Interviewer: A tryptophan near the tail of the target, a bacterial DUF6922 domain-containing protein, marks a site rich in aromatic rings. Our starting design is an 85-residue helical minibinder.

Target: MAKIPKEWHQYFWEVDPQKVDTQKHAFYVLGRVLEFGDREAVRSARKIYGDRQIKELLLSTYSRGLSNQTIRRWQKVLKLKPEECKKIFSVRSKNPTWNY

Starting binder: MSESIAEKLKKIDRLFEEVVLNGDDRTRQIVLFLSRILRKVRKRYGADSEVYIAFLELLEEILKKKNISDEEFEKLLEEIDKLLQ

Backbone model:
């Protein structure tokens, strides 16, 4: 078990953060921190999860919960190929109102 | 309708937490998406609107499922689009 750091609790409002496990709930935690975390939270999450797992998050249906800004930021940081970028957007909602 | 909006929201909060803690990954992904949409729908239509109330009914229905398929999620997206036209 690894509980999420207390500094991250502010990013989780639909669940008691003390019940959240960094491994069992990894994509939920990582997605929320990448979307809402400050610079230190994001740096810490990158160190804990690694770039490979962030890429897996972007390619999963969990990316539906991330803003276009966050997706584009991590496409750039991870230097993803155009084919990978197209795949990420293919798993997201096609409705422009929700895909922002 | 016998249930107040506040009572409905408390149910939805408990359902969100259950999905986060005990749902499979496919179902858990819905929480990230729906929490973004819920906030936007409330802001755009107002907390007393028929649209917001109908949206809360859709949320309760879908969140009660322990394991939601991709097909069920796509149906939910279609229902949300119809509701918010």
């Amino acid at each position: 078990m690894a509980k999420i750091p207390k500094e991250w609790h502010q990013y989780f409002w639909e669940v008691d953060p003390q019940k959240v496990d960094t491994q069992k709930h990894a994509f939920y935690v990582l997605g929320r921190v990448l979307e809402f975390g400050d610079r230190e939270a994001v740096r810490s999450a990158r160190k804990i999860y690694g770039d490979r797992q962030i890429k897996e998050l972007l390619l999963s249906t969990y990316s539906r919960g991330l803003s276009n800004q966050t997706i584009r930021r991590w496409q750039k940081v991870l230097k993803l190929k155009p084919e990978e970028c197209k795949k990420i957007f293919s798993v997201r909602s096609k409705n422009p109102t929700w895909n922002y | 309708m016998s249930e107040s909006i506040a009572e409905k929201l408390k149910k939805i909060d408990r359902l969100f937490e259950e999905v986060v803690l005990n749902g499979d990954d496919r179902t858990r992904q819905i929480v990230l998406f729906l929490s973004r949409i819920l906030r936007k729908v409330r802001k755009r239509y107002g907390a007393d609107s028929e649209v917001y109330i109908a949206f809360l009914e859709l949320l309760e229905e879908i969140l009660k499922k322990k394991n939601i398929s991709d097909e069920e999620f796509e149906k939910l997206l279609e229902e949300i689009d119809k509701l918010l036209q």

How do they meet?

Designer: Binder helix 1 lies along target Glu14 and Val15, helix 2 crosses target Tyr28 and Tyr62, and helices 2 and 4 meet that tryptophan, Trp98. Every structure and outcome here is computed, with nothing measured. Each round mutates the parent, the best design so far.

Interviewer: How does Leu21Asp/Val31Tyr turn out?

Designer: Predicted binding is severely impaired, with no reliable placement of the binder. In the parent, Leu21 rests against target Val15 and Lys19, and Val31 against target Glu14. A carboxylate may suit the first spot poorly, or a ring may crowd the second. The parent stays.

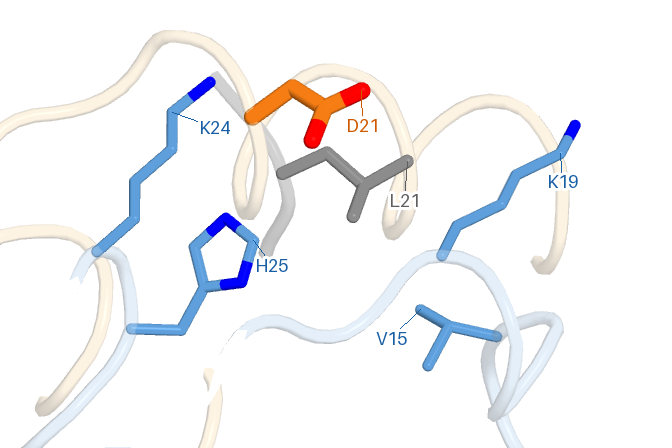
Leu21Asp, with the old side chain gray, the new one orange, and target Val15, Lys19, Lys24 and His25 blue. The close-ups each come from a single predicted structure, whose polar contacts are dashed; the text follows the consensus of the predictions, so the two can differ.

Interviewer: Consider Asp81Ser. Does it raise, lower or preserve binding?

Designer: It raises predicted binding and gives a new parent. On helix 4, Asp81 hydrogen-bonds to target Asn95 and Trp98, while serine only grazes target Asn95, Pro96 and Thr97. Lost bonds don't explain a gain, but perhaps stripping water from the carboxylate costs more than they repay.

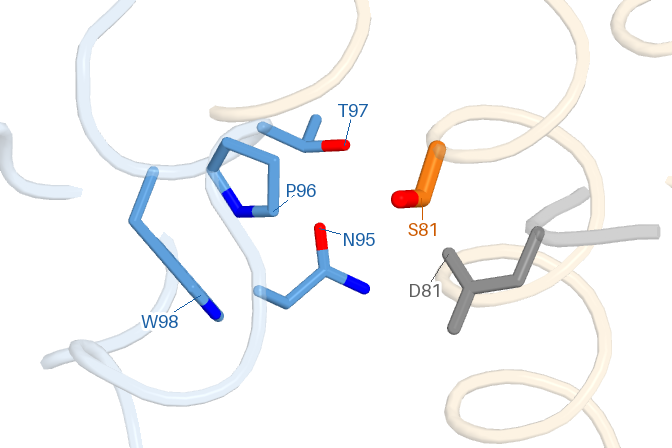
Asp81Ser beside target Asn95, Pro96, Thr97 and Trp98.

Interviewer: Next is Phe16Met/Arg26Ala. Any reason for concern?

Designer: No, binding is predicted to improve, and both carry forward. Methionine keeps the contact with target Glu14. Alanine removes a helix 2 positive charge near target Arg64, plausibly easing repulsion, while binder Gln29 shifts its backbone partner from target Phe27 to Tyr28 and Tyr62. Neither mutation can take sole credit.

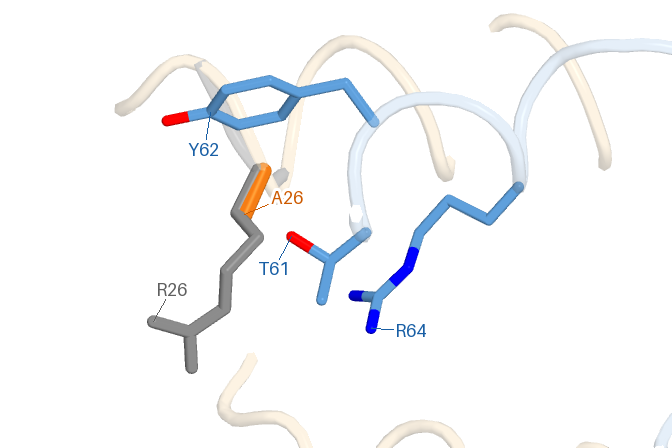
Arg26Ala beside target Thr61, Tyr62 and Arg64.

Interviewer: Rate Glu17Gln/Arg36Gln/Tyr45His: helps, hurts or neutral?

Designer: It helps in the prediction, so all three join the parent. Binder Gln36 trades target Glu35 and Ser67 for Trp13, keeping Phe36 and the bond to Gly65's backbone. A shorter, neutral side chain may fit that aromatic patch better, though its effect isn't isolated. Binder Gln17 loses the bond to target Asp16, and His45 preserves the one to target Tyr100.

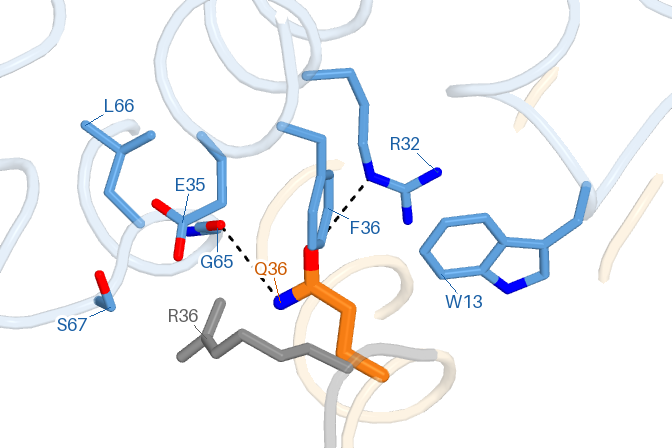
Arg36Gln among target Trp13, Arg32, Glu35, Phe36, Gly65 and Ser67.

Interviewer: Does Leu21Phe/Leu84His leave affinity intact?

Designer: No, predicted affinity drops sharply, and the parent stays. Binder Phe21 still meets target Val15 and Lys19, but its backbone no longer bonds to target Lys24 and His25. On helix 4, position 84 moves from target Tyr100 to Trp98. Either disturbance could be responsible.

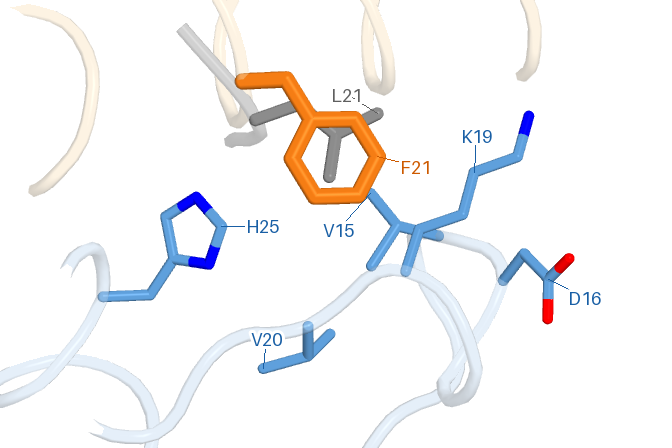
Leu21Phe beside target Val15, Asp16, Lys19, Val20 and His25.

Interviewer: Would Phe33Tyr/Arg39Leu/Leu84Gln leave binding unaffected?

Designer: No, modelled binding falls steeply, so none is kept. Binder position 33 leaves target Thr97 and Trp98 for Arg64 and Gly65, and position 84 again leaves target Tyr100. Binder Leu39 retains the contact with target Trp13. Added polarity may unsettle the packing around the target's aromatic tail.

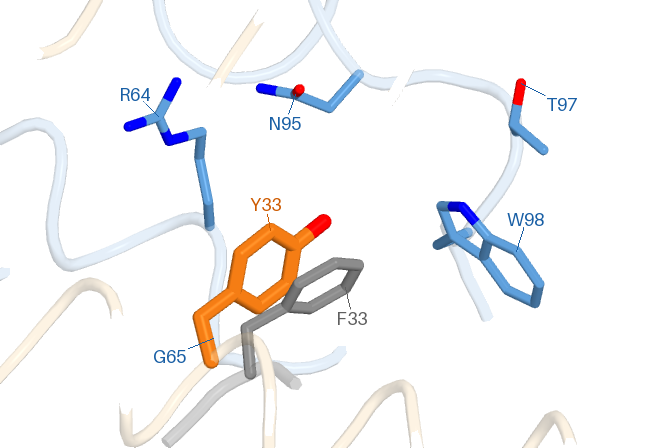
Phe33Tyr among target Arg64, Gly65, Asn95, Thr97 and Trp98.

Interviewer: Characterise the outcome of Leu21Phe/Ala26Gly.

Designer: Predicted binding is impaired, and the parent stays. Binder Phe21 again loses the bonds to target Lys24 and His25. Position 26 scarcely reaches the target, but glycine may loosen helix 2. The drop is smaller than with Leu21Phe/Leu84His, suggesting that Leu84His has a cost of its own.

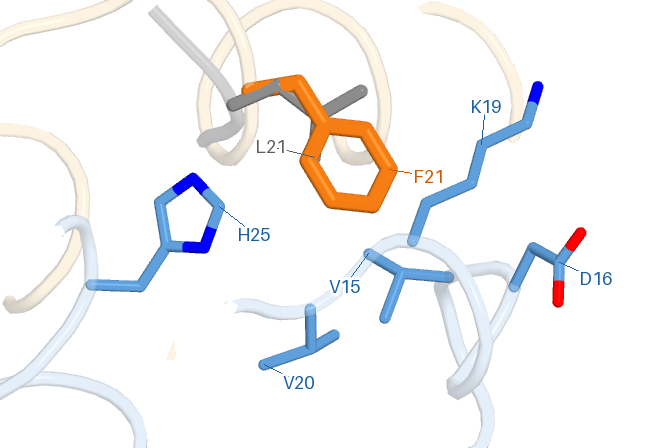
Leu21Phe with target Val15, Asp16, Lys19, Val20 and His25.

Interviewer: Does Met16Val/Arg28Ala raise, lower or preserve binding?

Designer: It roughly preserves predicted binding, so the parent stands. Valine still meets target Glu14. Alanine gives up arginine's contact with target Tyr28, while binder Gln17 and Asp25 gain hydrogen bonds to target Asp16 and Tyr62, respectively, which may compensate.

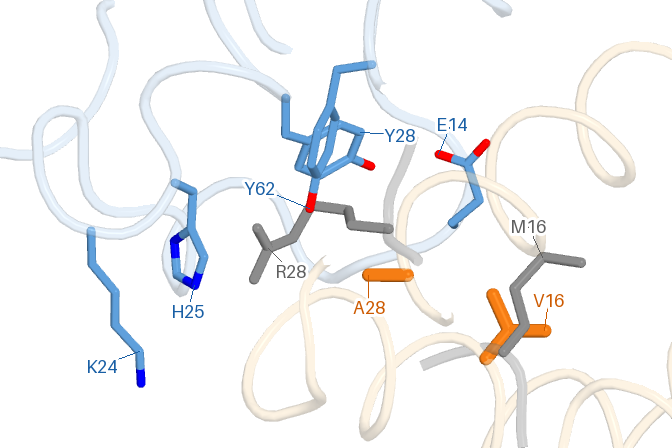
Arg28Ala and Met16Val with target Glu14, Lys24, His25, Tyr28 and Tyr62.

Interviewer: Now Asp13Tyr/Leu32Ala. Should I worry or not?

Designer: No, it is expected to enhance binding, and both carry forward. Binder Asp13 has no lasting contact, whereas tyrosine reaches target Trp13 and Glu14 and removes a negative charge near that glutamate. Binder Ala32 still meets target Tyr28, and its backbone and binder Ser35 now bond to target Arg32. The smaller side chain may make room for that arginine, though the contributions can't be separated.

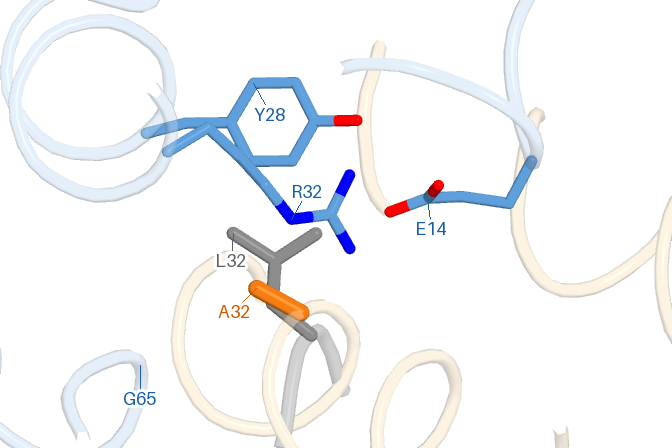
Leu32Ala beside target Glu14, Tyr28, Arg32 and Gly65.

Interviewer: Is Gln17Glu helpful, harmful or neutral?

Designer: Neutral, by prediction, and the parent keeps glutamine. Both side chains lie against target Val15 and hydrogen-bond to the backbone of target Asp16, so charge seems to matter little here.

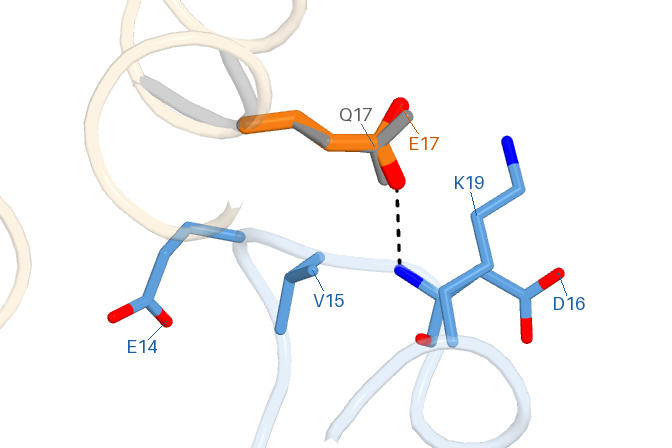
Gln17Glu beside target Glu14, Val15, Asp16 and Lys19.

Interviewer: Does Gln17Leu/Asp25Glu/Glu78Arg leave affinity intact?

Designer: No, computed affinity drops, and none is kept. Leucine cannot make glutamine's bond to target Asp16. Binder Glu25 bonds to the backbone of target Tyr28 while binder Gln29 loses that bond, suggesting competition. Binder position 78 only brushes target Asn95 either way.

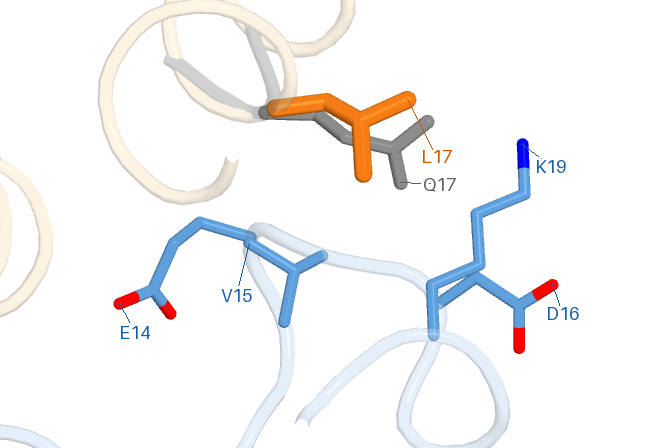
Gln17Leu beside target Glu14, Val15, Asp16 and Lys19.

Interviewer: Would Asp70Asn leave binding unaffected?

Designer: Yes, predicted binding is essentially unaffected, and the parent stays. The salt bridge from helix 4 to target Arg64 becomes a hydrogen bond, so a neutral polar partner appears sufficient.

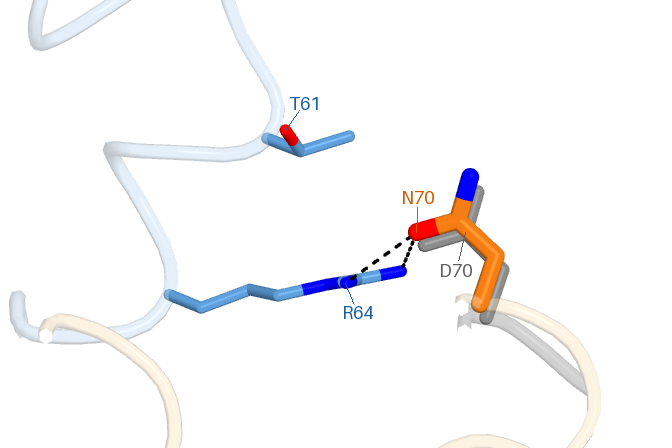
Asp70Asn beside target Thr61 and Arg64.

Interviewer: What is the outcome of Val20Ile?

Designer: Modelled binding is about unchanged, so valine stays. Isoleucine keeps target Val15 and Tyr28 and also reaches Glu14. Hydrogen bonds shift elsewhere, and binder Arg44 loses one to target Tyr100. The extra carbon seems to fit without a net benefit.

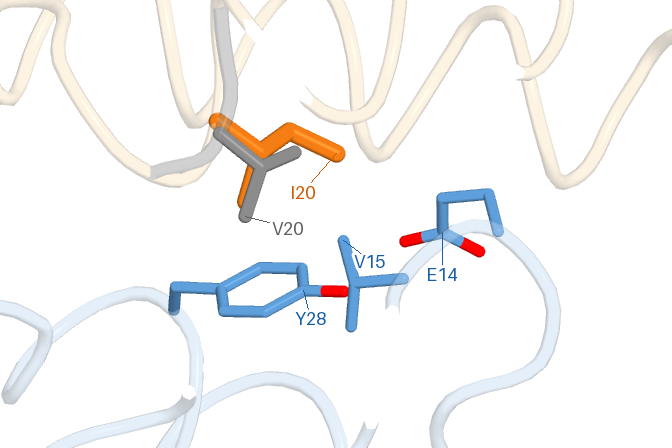
Val20Ile beside target Glu14, Val15 and Tyr28.

Interviewer: Consider Val20Tyr/Phe33Asp/Ser35Val. Does binding rise, fall or hold?

Designer: It falls heavily in the prediction, leaving no trustworthy bound arrangement, and the parent stays. I can only infer from the old contacts. Tyrosine may crowd target Val15 and Tyr28, aspartate puts charge where a ring meets target Trp98, and valine lacks serine's hydroxyl for bonding to target Glu14 and Arg32.

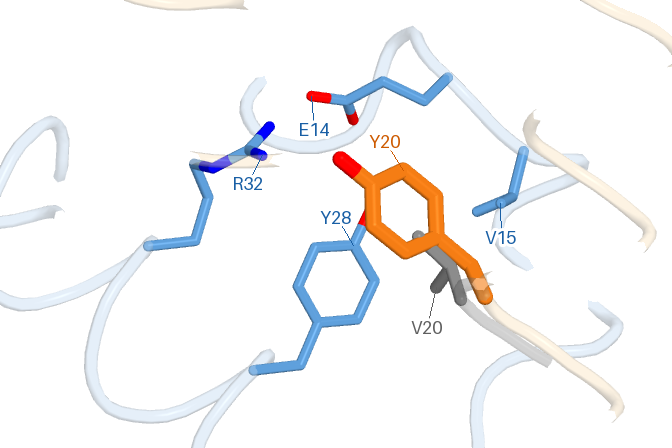
Val20Tyr with target Glu14, Val15, Tyr28 and Arg32.

Interviewer: Next is Asp25His/Phe33Leu/Leu84Tyr. Any reason for concern?

Designer: Yes, binding is predicted to worsen greatly, so none carries forward. Binder Leu33 meets target Arg64 instead of Trp98, and Tyr84 loses target Tyr100 without finding a stable replacement. Binder His25 keeps target Tyr62 and adds Phe27. Disrupted packing on the target's tail is again a plausible cause.

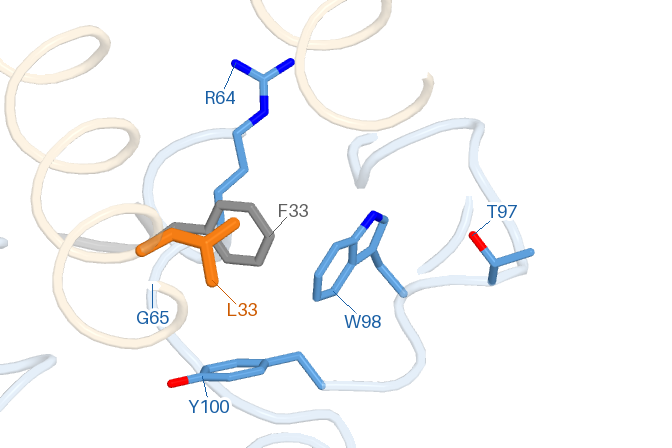
Phe33Leu among target Arg64, Gly65, Thr97, Trp98 and Tyr100.

Interviewer: Rate Ile30Val/Ile80Val: helps, hurts or neutral?

Designer: Neutral as computed, leaving the parent in place. Binder position 30 still skims target Arg64, and position 80 still rests on target Thr97. Neither contact seems to need isoleucine's extra carbon.

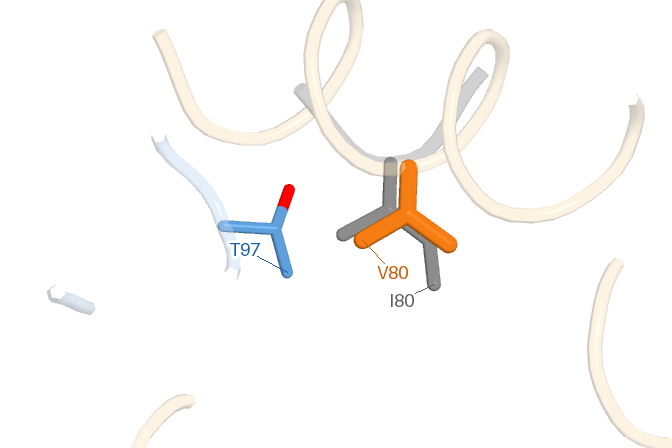
Ile80Val beside target Thr97.

Interviewer: Does Asp25Ser/Arg39Val leave affinity intact?

Designer: Yes, predicted affinity holds, and the parent stays. On helix 2, serine keeps the contact with target Tyr62, and valine the one with target Trp13. Those contacts apparently work without charged side chains.

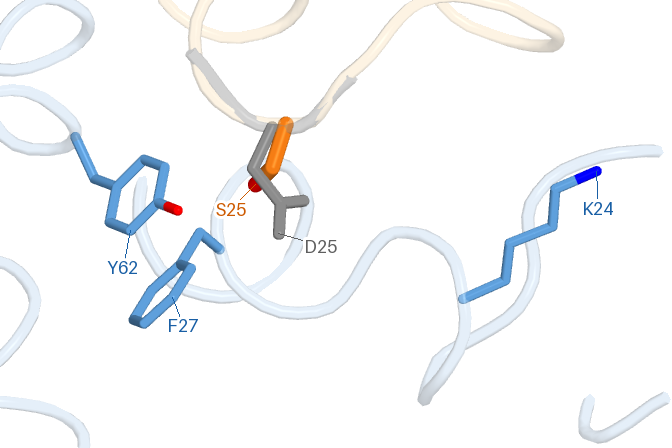
Asp25Ser beside target Lys24, Phe27 and Tyr62.

Interviewer: Would Tyr13Phe/Gln29Phe leave binding unaffected?

Designer: No, expected binding drops, and neither is kept. Binder Phe13 retains target Glu14 but loses Trp13. Binder Phe29 touches target Phe27, Tyr28, Leu57 and Tyr62, yet cannot make glutamine's hydrogen bonds to the target backbone. Broader nonpolar contact may not repay those bonds, though either mutation could contribute.

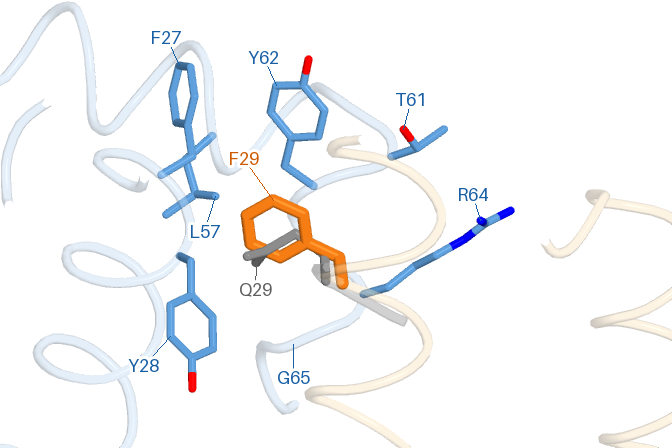
Gln29Phe among target Phe27, Tyr28, Leu57, Thr61, Tyr62, Arg64 and Gly65.

Interviewer: Which design is best overall?

Designer: The parent from round nine, carrying Asp13Tyr/Phe16Met/Glu17Gln/Arg26Ala/Leu32Ala/Arg36Gln/Tyr45His/Asp81Ser. Its predicted binding is far better than the starting design's, and its interface is modelled with confidence.

Final binder: MSESIAEKLKKIYRLMQEVVLNGDDATRQIVAFLSQILRKVRKRHGADSEVYIAFLELLEEILKKKNISDEEFEKLLEEISKLLQ

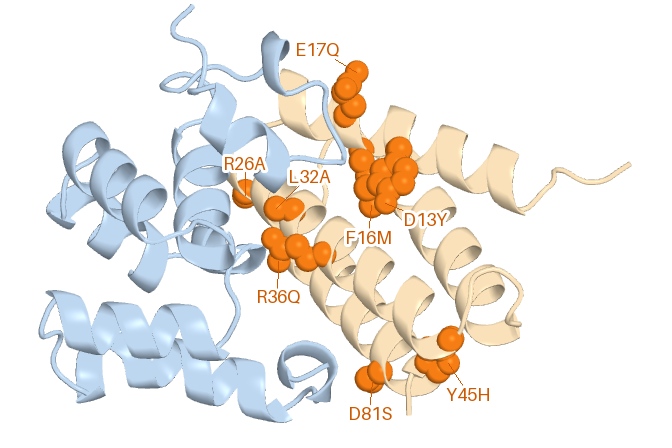
The final complex, with the target pale blue, the binder pale orange, and side chains that differ from the start as orange spheres.

Interviewer: What does this target want from a binder?

Designer: The predictions favor nonpolar packing at both ends of the site, with hydrogen bonds between. Most mutations come in groups, so individual preferences are largely inferred. At the target's tail, they favor binder Phe33 against Trp98 and binder Leu84 against Tyr100. Nearby, serine beats aspartate at binder position 81, the only gain traced to a single mutation. On helix 1, they favor Tyr13 against target Trp13 and Glu14, valine or isoleucine at 20, and Leu21 against target Val15 and Lys19.

Along helix 2, they favor Gln29 and Gln36 bonding to the target backbone, small Ala32 and Ser35 beside target Arg32, and alanine at 26, near target Arg64. Binder positions 16, 17, 25, 28, 30, 39, 70 and 80 each accept at least one alternative.

The predictions argue against replacing binder Leu21, Phe33 or Leu84, since every variant that does so fares worse. They also suggest avoiding positive charge beside target Arg64, and not trading a hydrogen bond to the target backbone for a greasier side chain.